Mutations in a nanobody designed against ribosomal protein uL24

The target is the bacterial large ribosomal subunit protein uL24.

Target sequence: MKIKTGDKVRVITGKEKGKEGAVLQVFPQLERVVVEGINLSTRHLRARSKDAPGQKIRFPAPIHISNVSLISAKSGKSGRVGYKIIEKDGVRTKIRVLRSKGTSEDIE

Starting nanobody, numbered sequentially along the chain: EVQLVESGGGVVQPGGSLRLSCAASGFIFSEVAMYWYRQAAGIERELIASIDSDGPIYYVDSVKGRFTISRDNSENTMYLQMNSLRAEDTGLYYCASFVLSRRRGDPANFYWGQGTLVTVSS

Computed backbone of the complex, before any changes:
């Protein structure tokens, strides 16, 4: 998947446009990610006993990958994820690159 | 049915250590991210650490360097090693997971356990 857990992303659509956060979880088959602080949902837990009172909780719900862009930890730029092949110790490996306005930088 | 059961909480002095465990069942543990949340009295639960199914880890700044999250997929168990504990670490610690259901991306698929109490007191 183009986005990995630990990446920093920016929301690019909707009411949370412009917010940034770390990717906490990816769902490749659904093309969705969970991002810290983004798309927070509220649930009310029922009290279970006098020692476990009811509570309101907030948690980040998955959002579609098309709603975010990757932010390079190195440069701070955001853009599209692409790939290139590098050779290291005789082994060809595909690595991610960030493509932004005619530039490309390694993000791995 | 999804079950998450925390254990390992207790009373410890500042600077001490505890290891929490989260035993999971009712889903394919190796396919999902696991989270630790904590809740101090009078505030909402807050995320403190996460570990994805293939190992990538995230910590909030307040625990980074002191806490270590890990998982053992063969035992369906997640752990939190807590070192250098401080009074502000006192609270209920919950493990949680976003488990996929037949419904896409539904927040109703977020599960957590009953919590284990950690008290750091001098």
């Amino acid at each position: 998947m183009k986005i990995k857990t630990g990446d920093k992303v920016r929301v690019i659509t909707g009411k949370e446009k412009g917010k940034e956060g770390a990717v906490l979880q990816v769902f490749p088959q659904l093309e969705r990610v969970v991002v810290e602080g983004i798309n927070l949902s509220t649930r009310h837990l029922r009290a279970r006993s006098k020692d476990a009172p009811g509570q309101k909780i907030r948690f980040p719900a998955p959002i579609h990958i098309s709603n975010v862009s990757l932010i390079s930890a190195k440069s701070g730029k955001s853009g599209r994820v692409g790939y290139k092949i590098i050779e290291k110790d005789g082994v060809r490996t595909k690595i991610r690159v960030l493509r932004s306005k005619g530039t490309s930088e390694d993000i791995e | 049915e999804v079950q998450l059961v925390e254990s390992g909480g207790g009373v410890v002095q500042p600077g001490g250590s505890l290891r929490l465990s989260c035993a999971a069942s009712g889903f394919i543990f190796s396919e999902v991210a696991m989270y630790w949340y904590r809740q101090a009295a009078g505030i909402e639960r807050e995320l403190i650490a996460s570990i994805d199914s293939d190992g990538p880890i995230y910590y909030v700044d307040s625990v980074k360097g002191r806490f270590t999250i890990s998982r053992d997929n063969s035992e369906n168990t997640m752990y939190l090693q807590m070192n250098s504990l401080r009074a502000e670490d006192t609270g209920l610690y919950y493990c949680a997971s976003f488990v996929l259901s037949r419904r896409r991306g539904d927040p109703a698929n977020f599960y957590w356990g009953q919590g284990t109490l950690v008290t750091v007191s001098s």

All structures and changes in binding described here are computed predictions, not measurements.

The first step, Tyr35Pro in the binder's CDR1, leaves predicted binding essentially unchanged. The tyrosine lies against target Gln25 and hydrogen-bonds to it, whereas proline makes no lasting contact. A new hydrogen bond from binder Ser50 to the backbone of target Leu24 may help compensate. The starting design is retained.

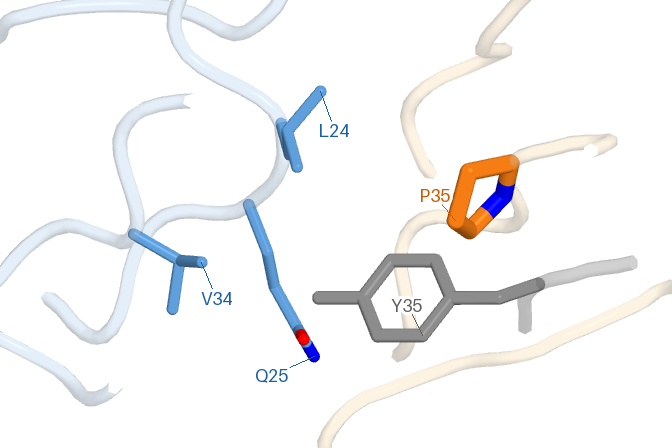
Tyr35Pro near target Leu24, Gln25 and Val34, with the old side chain in gray, the new one in orange and target residues in blue. Each close-up shows one of several predicted models, with close polar atoms joined by dashes; the discussion ignores those that don't recur across predictions.

Ser50Tyr, in CDR2, is predicted to be harmful. The serine only grazes target Leu24, and the tyrosine variant cannot be placed reliably on the target, perhaps because the ring lacks room.

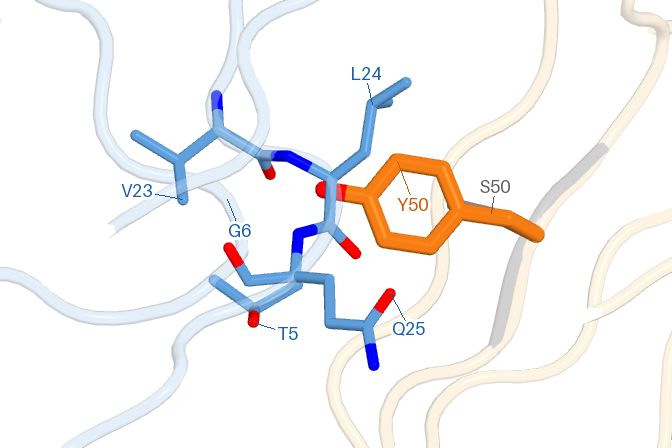
Ser50Tyr overlaid on the earlier pose, with target Thr5, Leu24 and Gln25.

With Ala33His in CDR1, predicted binding is weaker. The alanine's methyl group rests on target Gln25. Histidine leaves the binding geometry uncertain, which suggests that this spot suits a small side chain.

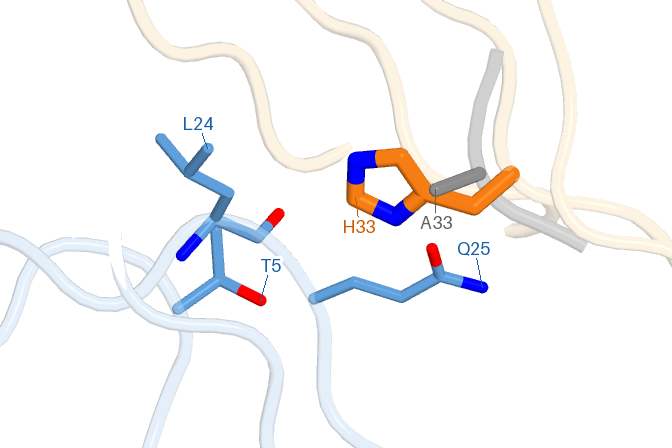
Ala33His with target Thr5, Leu24 and Gln25.

Ala108Pro, in CDR3, improves the modelled interface and is carried forward. Alanine scarcely reaches target Arg43, whereas proline sits against target Phe27, Leu30 and Pro62. Its nonpolar ring suits this hydrophobic patch and may also stiffen the loop. The backbone of binder Phe98 gains a hydrogen bond to target Gln25, although binder Tyr35 no longer packs against that residue.

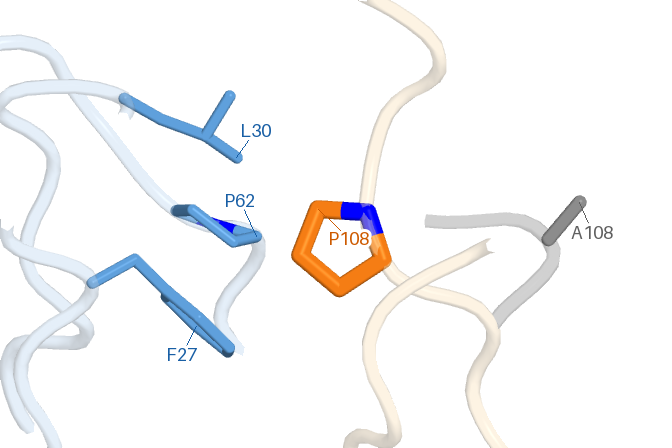
Ala108Pro with target Phe27, Leu30 and Pro62, the old binder overlaid on the new pose.

The next step combines Asp52Lys in CDR2 with Leu100Phe and Asp106Met in CDR3, and predicted affinity is much lower than for the best design so far. Beforehand, Asp52 hydrogen-bonds to target Thr5, Leu100 leans on target Phe27 and Asp106 brushes target Leu30. The variant yields no dependable arrangement, and the loss cannot be assigned to one mutation.

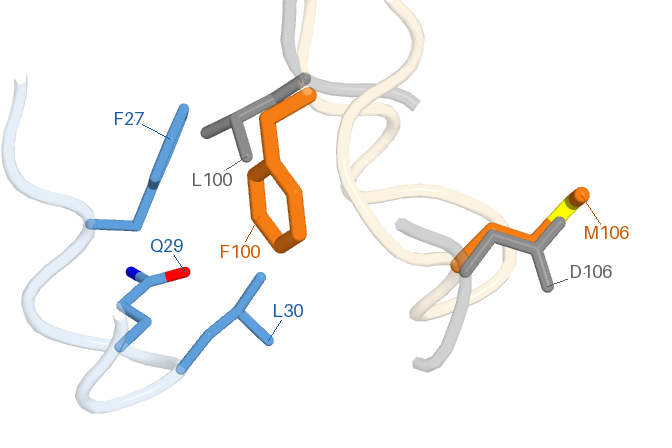
Leu100Phe and Asp106Met with target Phe27, Gln29 and Leu30.

Predicted binding is stronger with Asp52Ser, which is kept alongside Pro108. Serine stays against target Thr5 without the aspartate's hydrogen bond, and binder Asp54 now bonds to Thr5 instead. The smaller residue may let CDR2 settle more favorably. In the framework, Glu44 switches its salt bridge from target Arg58 to Lys56.

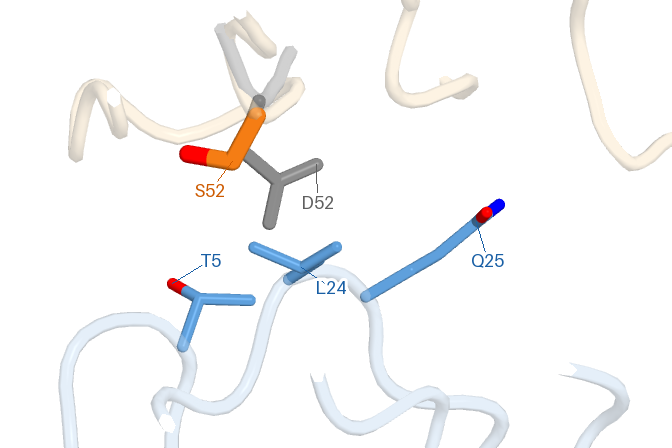
Asp52Ser with target Thr5, Leu24 and Gln25.

When Asp54Gln and Pro56Asn in CDR2 accompany Phe110Ala in CDR3, the modelled interface deteriorates. Gln54 loses the hydrogen bond to target Thr5, while Asn56 keeps proline's contact with Thr5 and adds a bond to the backbone of target Gly6. Ala110 still meets target Phe59, though with a far smaller side chain, and binder Phe98 parts from target Pro60 and Pro62. Together the losses seem to outweigh the new bond.

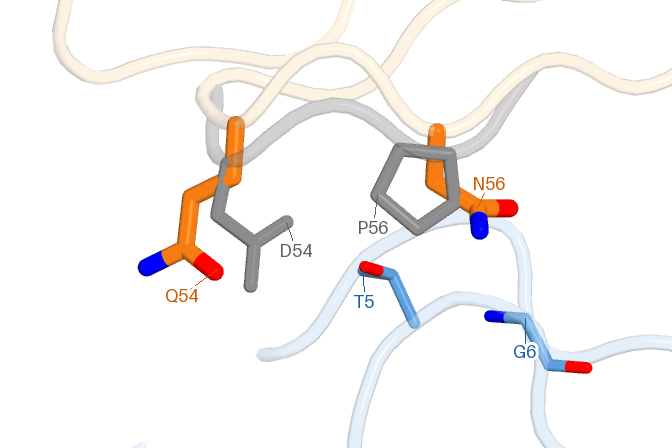
Pro56Asn and Asp54Gln with target Thr5 and Gly6.

Phe98Tyr, in CDR3, is predicted to be harmless but brings no gain and is not adopted. Either ring contacts target Phe27, Val34, Phe59, Pro60 and Pro62. The added hydroxyl bonds to the backbone of Pro60, which may only repay the cost of removing a polar group from water.

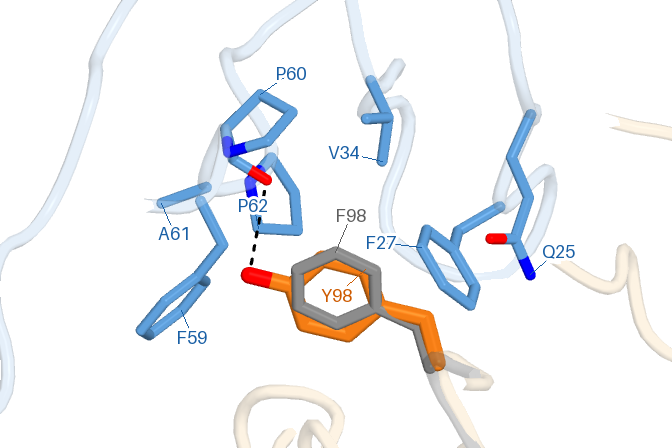
Phe98Tyr with target Phe27, Val34, Phe59, Pro60 and Pro62.

Combining Phe98Tyr with Arg104Lys and Pro108Leu, all in CDR3, reduces predicted binding. Tyr98 again bonds to target Pro60, but its backbone bond to target Gln25 is gone. Neither residue at binder position 104 engages the target steadily, and Leu108 covers the same patch as proline. The missing bond or a more flexible loop could be responsible.

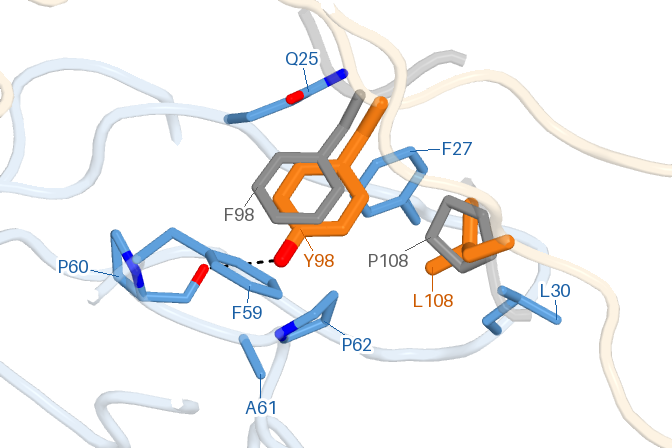
Phe98Tyr and Pro108Leu with target Gln25, Phe27, Leu30, Pro60 and Pro62.

Ser52Thr, in CDR2, makes predicted binding much weaker. Both residues lie against target Thr5, and a hydrogen bond to target Gln55 merely passes from binder Arg45 to Gln39. These contacts do not explain so large a loss.

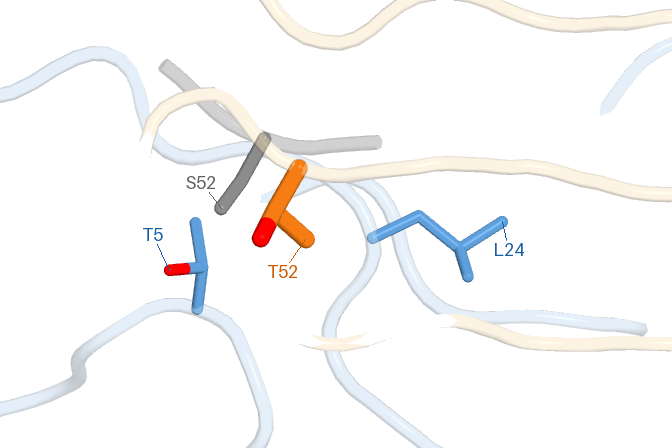
Ser52Thr with target Thr5 and Leu24.

Predicted affinity is lower with Phe98Val. Valine preserves the backbone bond to target Gln25 and the contact with Phe27, but misses Val34, Phe59, Pro60 and Pro62. It may be too short for this hydrophobic surface. Binder Asp54 also loses its bond to target Thr5.

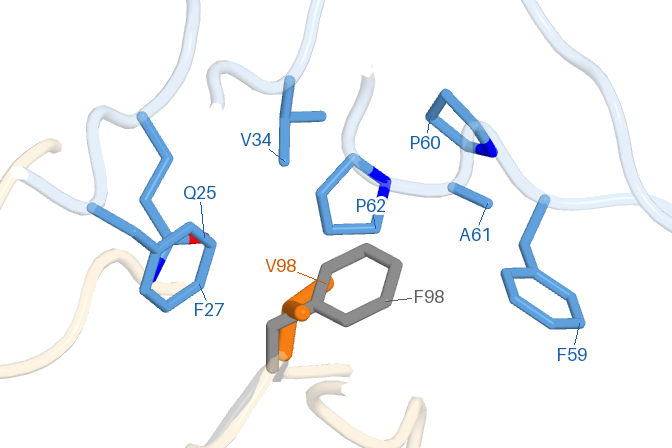
Phe98Val with target Gln25, Phe27, Val34, Phe59 and Pro62.

At the same position, Phe98Leu gives higher predicted affinity and joins Ser52 and Pro108 in the best design so far. Leucine keeps the backbone bond to target Gln25 and touches Phe27 and Pro62. Binder Leu100 now reaches target Gln29, and the salt bridge from binder Glu44 returns to target Arg58. Since leucine contacts less of the patch than phenylalanine does, its advantage may lie in shape, being longer than valine and more adaptable than a ring.

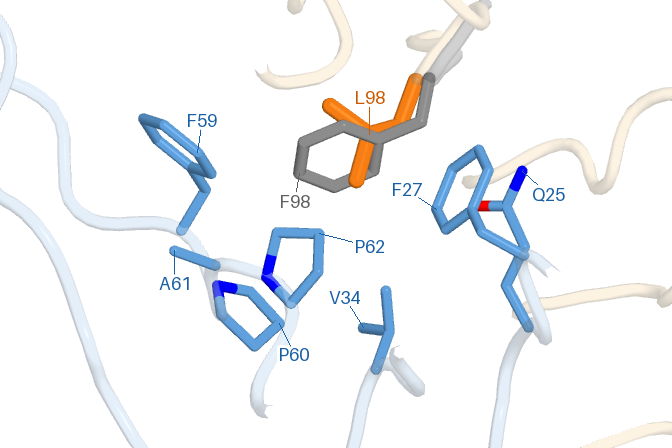
Phe98Leu with target Gln25, Phe27, Val34, Phe59 and Pro62.

Ala33Leu, Tyr58His and Gly105Glu, one in each CDR, are together predicted to be very harmful. In the parent, Ala33 rests on target Gln25, Gly105 skims target Leu30, and Tyr58 lies across target Ala22, Leu24 and Glu36, hydrogen-bonding to the last. The variant's placement is too uncertain to show which mutation matters.

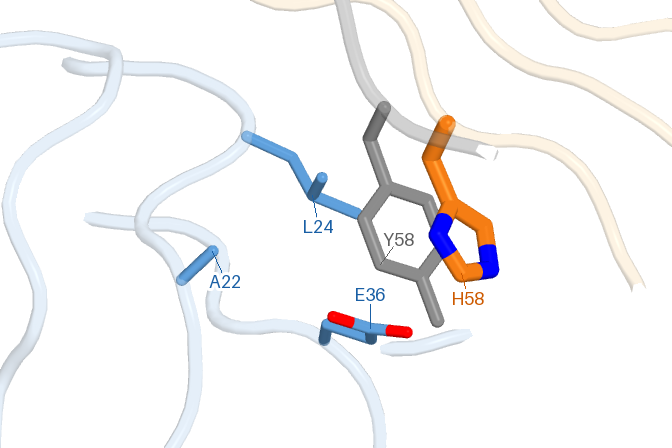
Tyr58His with target Ala22, Leu24 and Glu36.

With Tyr58Asp alone, the modelled interface deteriorates sharply. The ring's packing and the hydrogen bond disappear, and a negative charge now sits near target Glu36, probably repelling it. Binder Tyr35 also loses its hold on target Leu24 and Gln25, and new hydrogen bonds from the framework evidently do not compensate.

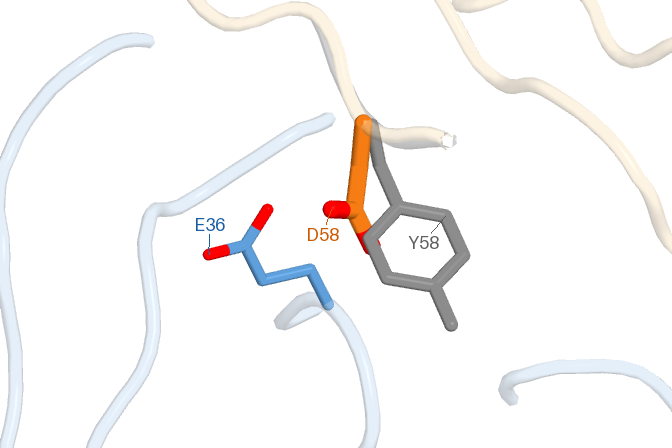
Tyr58Asp with target Glu36, the old binder overlaid on the new pose.

Ala33Ile and Tyr35Gly in CDR1, made with Phe110Tyr in CDR3, greatly reduce predicted binding. The original CDR1 residues both contact target Gln25, and Phe110 lies against target Ile57 and Phe59. No reliable complex emerges for the variant. Crowding at position 33 would fit the histidine and leucine results, but is not isolated here.

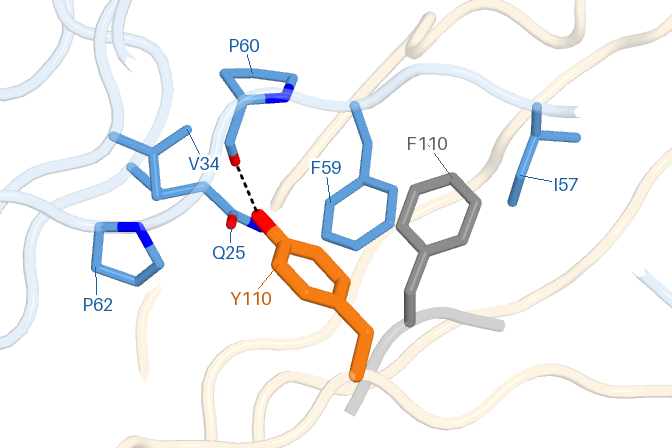
Phe110Tyr with target Val34, Ile57, Phe59 and Pro60.

Predicted affinity is far lower with Tyr58Lys in CDR2. Lysine retains only the contact with target Leu24 and, despite its positive charge, forms no salt bridge with target Glu36. As both charges fare badly, the position probably depends on tyrosine's combination of a broad ring and a hydroxyl.

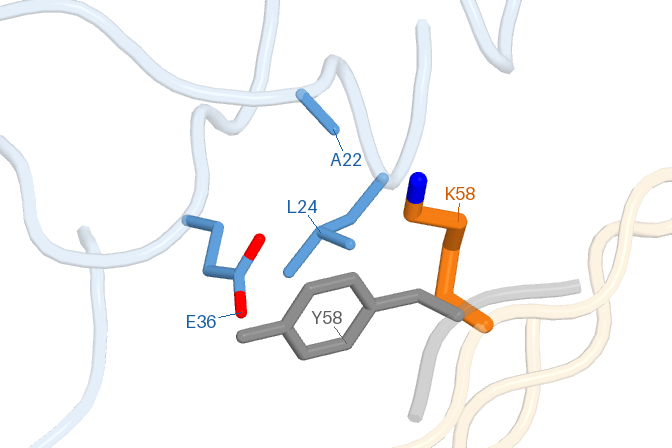
Tyr58Lys with target Ala22, Leu24 and Glu36.

Tyr35Asn in CDR1, with Asp106Gly and Phe110Asp in CDR3, is predicted to be helpful, and the set is kept. Asn35 gives up tyrosine's contacts with target Leu24 and Gln25, while position 106 stays at the fringe of target Leu30. Asp110 leaves target Ile57 but remains against Phe59 and forms a salt bridge with Arg43. Binder Leu98 trades target Phe27 and Pro62 for Phe59, which binder Trp112 also reaches, and binder Gln39 bonds to target Gln55. The new charge pair plausibly contributes, although no variant tests it alone.

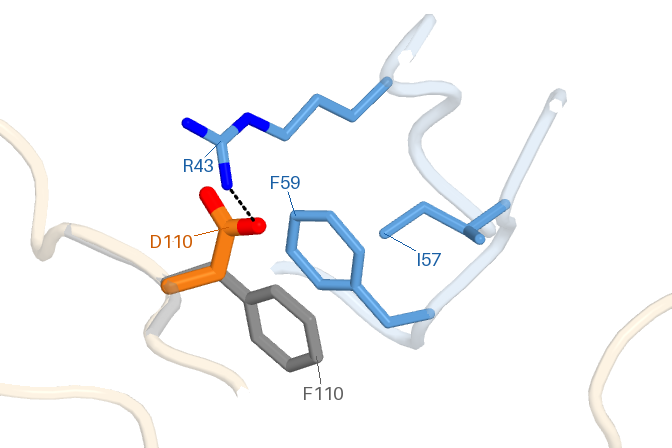
Phe110Asp with target Arg43, Ile57 and Phe59.

The best design overall carries Tyr35Asn, Asp52Ser, Phe98Leu, Asp106Gly, Ala108Pro and Phe110Asp. Its predicted binding is much stronger than that of the starting nanobody, and its interface is modelled with confidence.

Final sequence: EVQLVESGGGVVQPGGSLRLSCAASGFIFSEVAMNWYRQAAGIERELIASISSDGPIYYVDSVKGRFTISRDNSENTMYLQMNSLRAEDTGLYYCASLVLSRRRGGPPNDYWGQGTLVTVSS

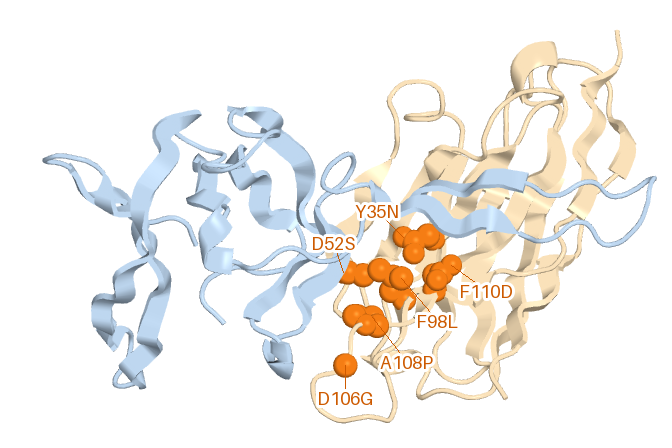
The final complex, with the target in pale blue, the binder in pale orange and the mutated side chains as orange spheres.

Against this target, the predictions favor nonpolar CDR3 residues over the surface formed by target Phe27, Leu30, Val34, Phe59 and Pro62: proline at 108, the original leucine at 100, and leucine at 98 in preference to valine or an aromatic ring. Aspartate at 110, facing target Arg43, is favored as part of a combination. In CDR2 they favor tyrosine at 58 against target Leu24 and Glu36, and serine at 52, which joins Asp54 and Pro56 around target Thr5. The framework also contributes, with Gln39, Glu44, Arg45 and Trp112 meeting the target stretch from Gln55 to Phe59, though no mutation tests these positions. Binder Tyr35 appears dispensable. The predictions argue against bulky residues at binder positions 33 and 50, threonine at 52, and either aspartate or lysine at 58.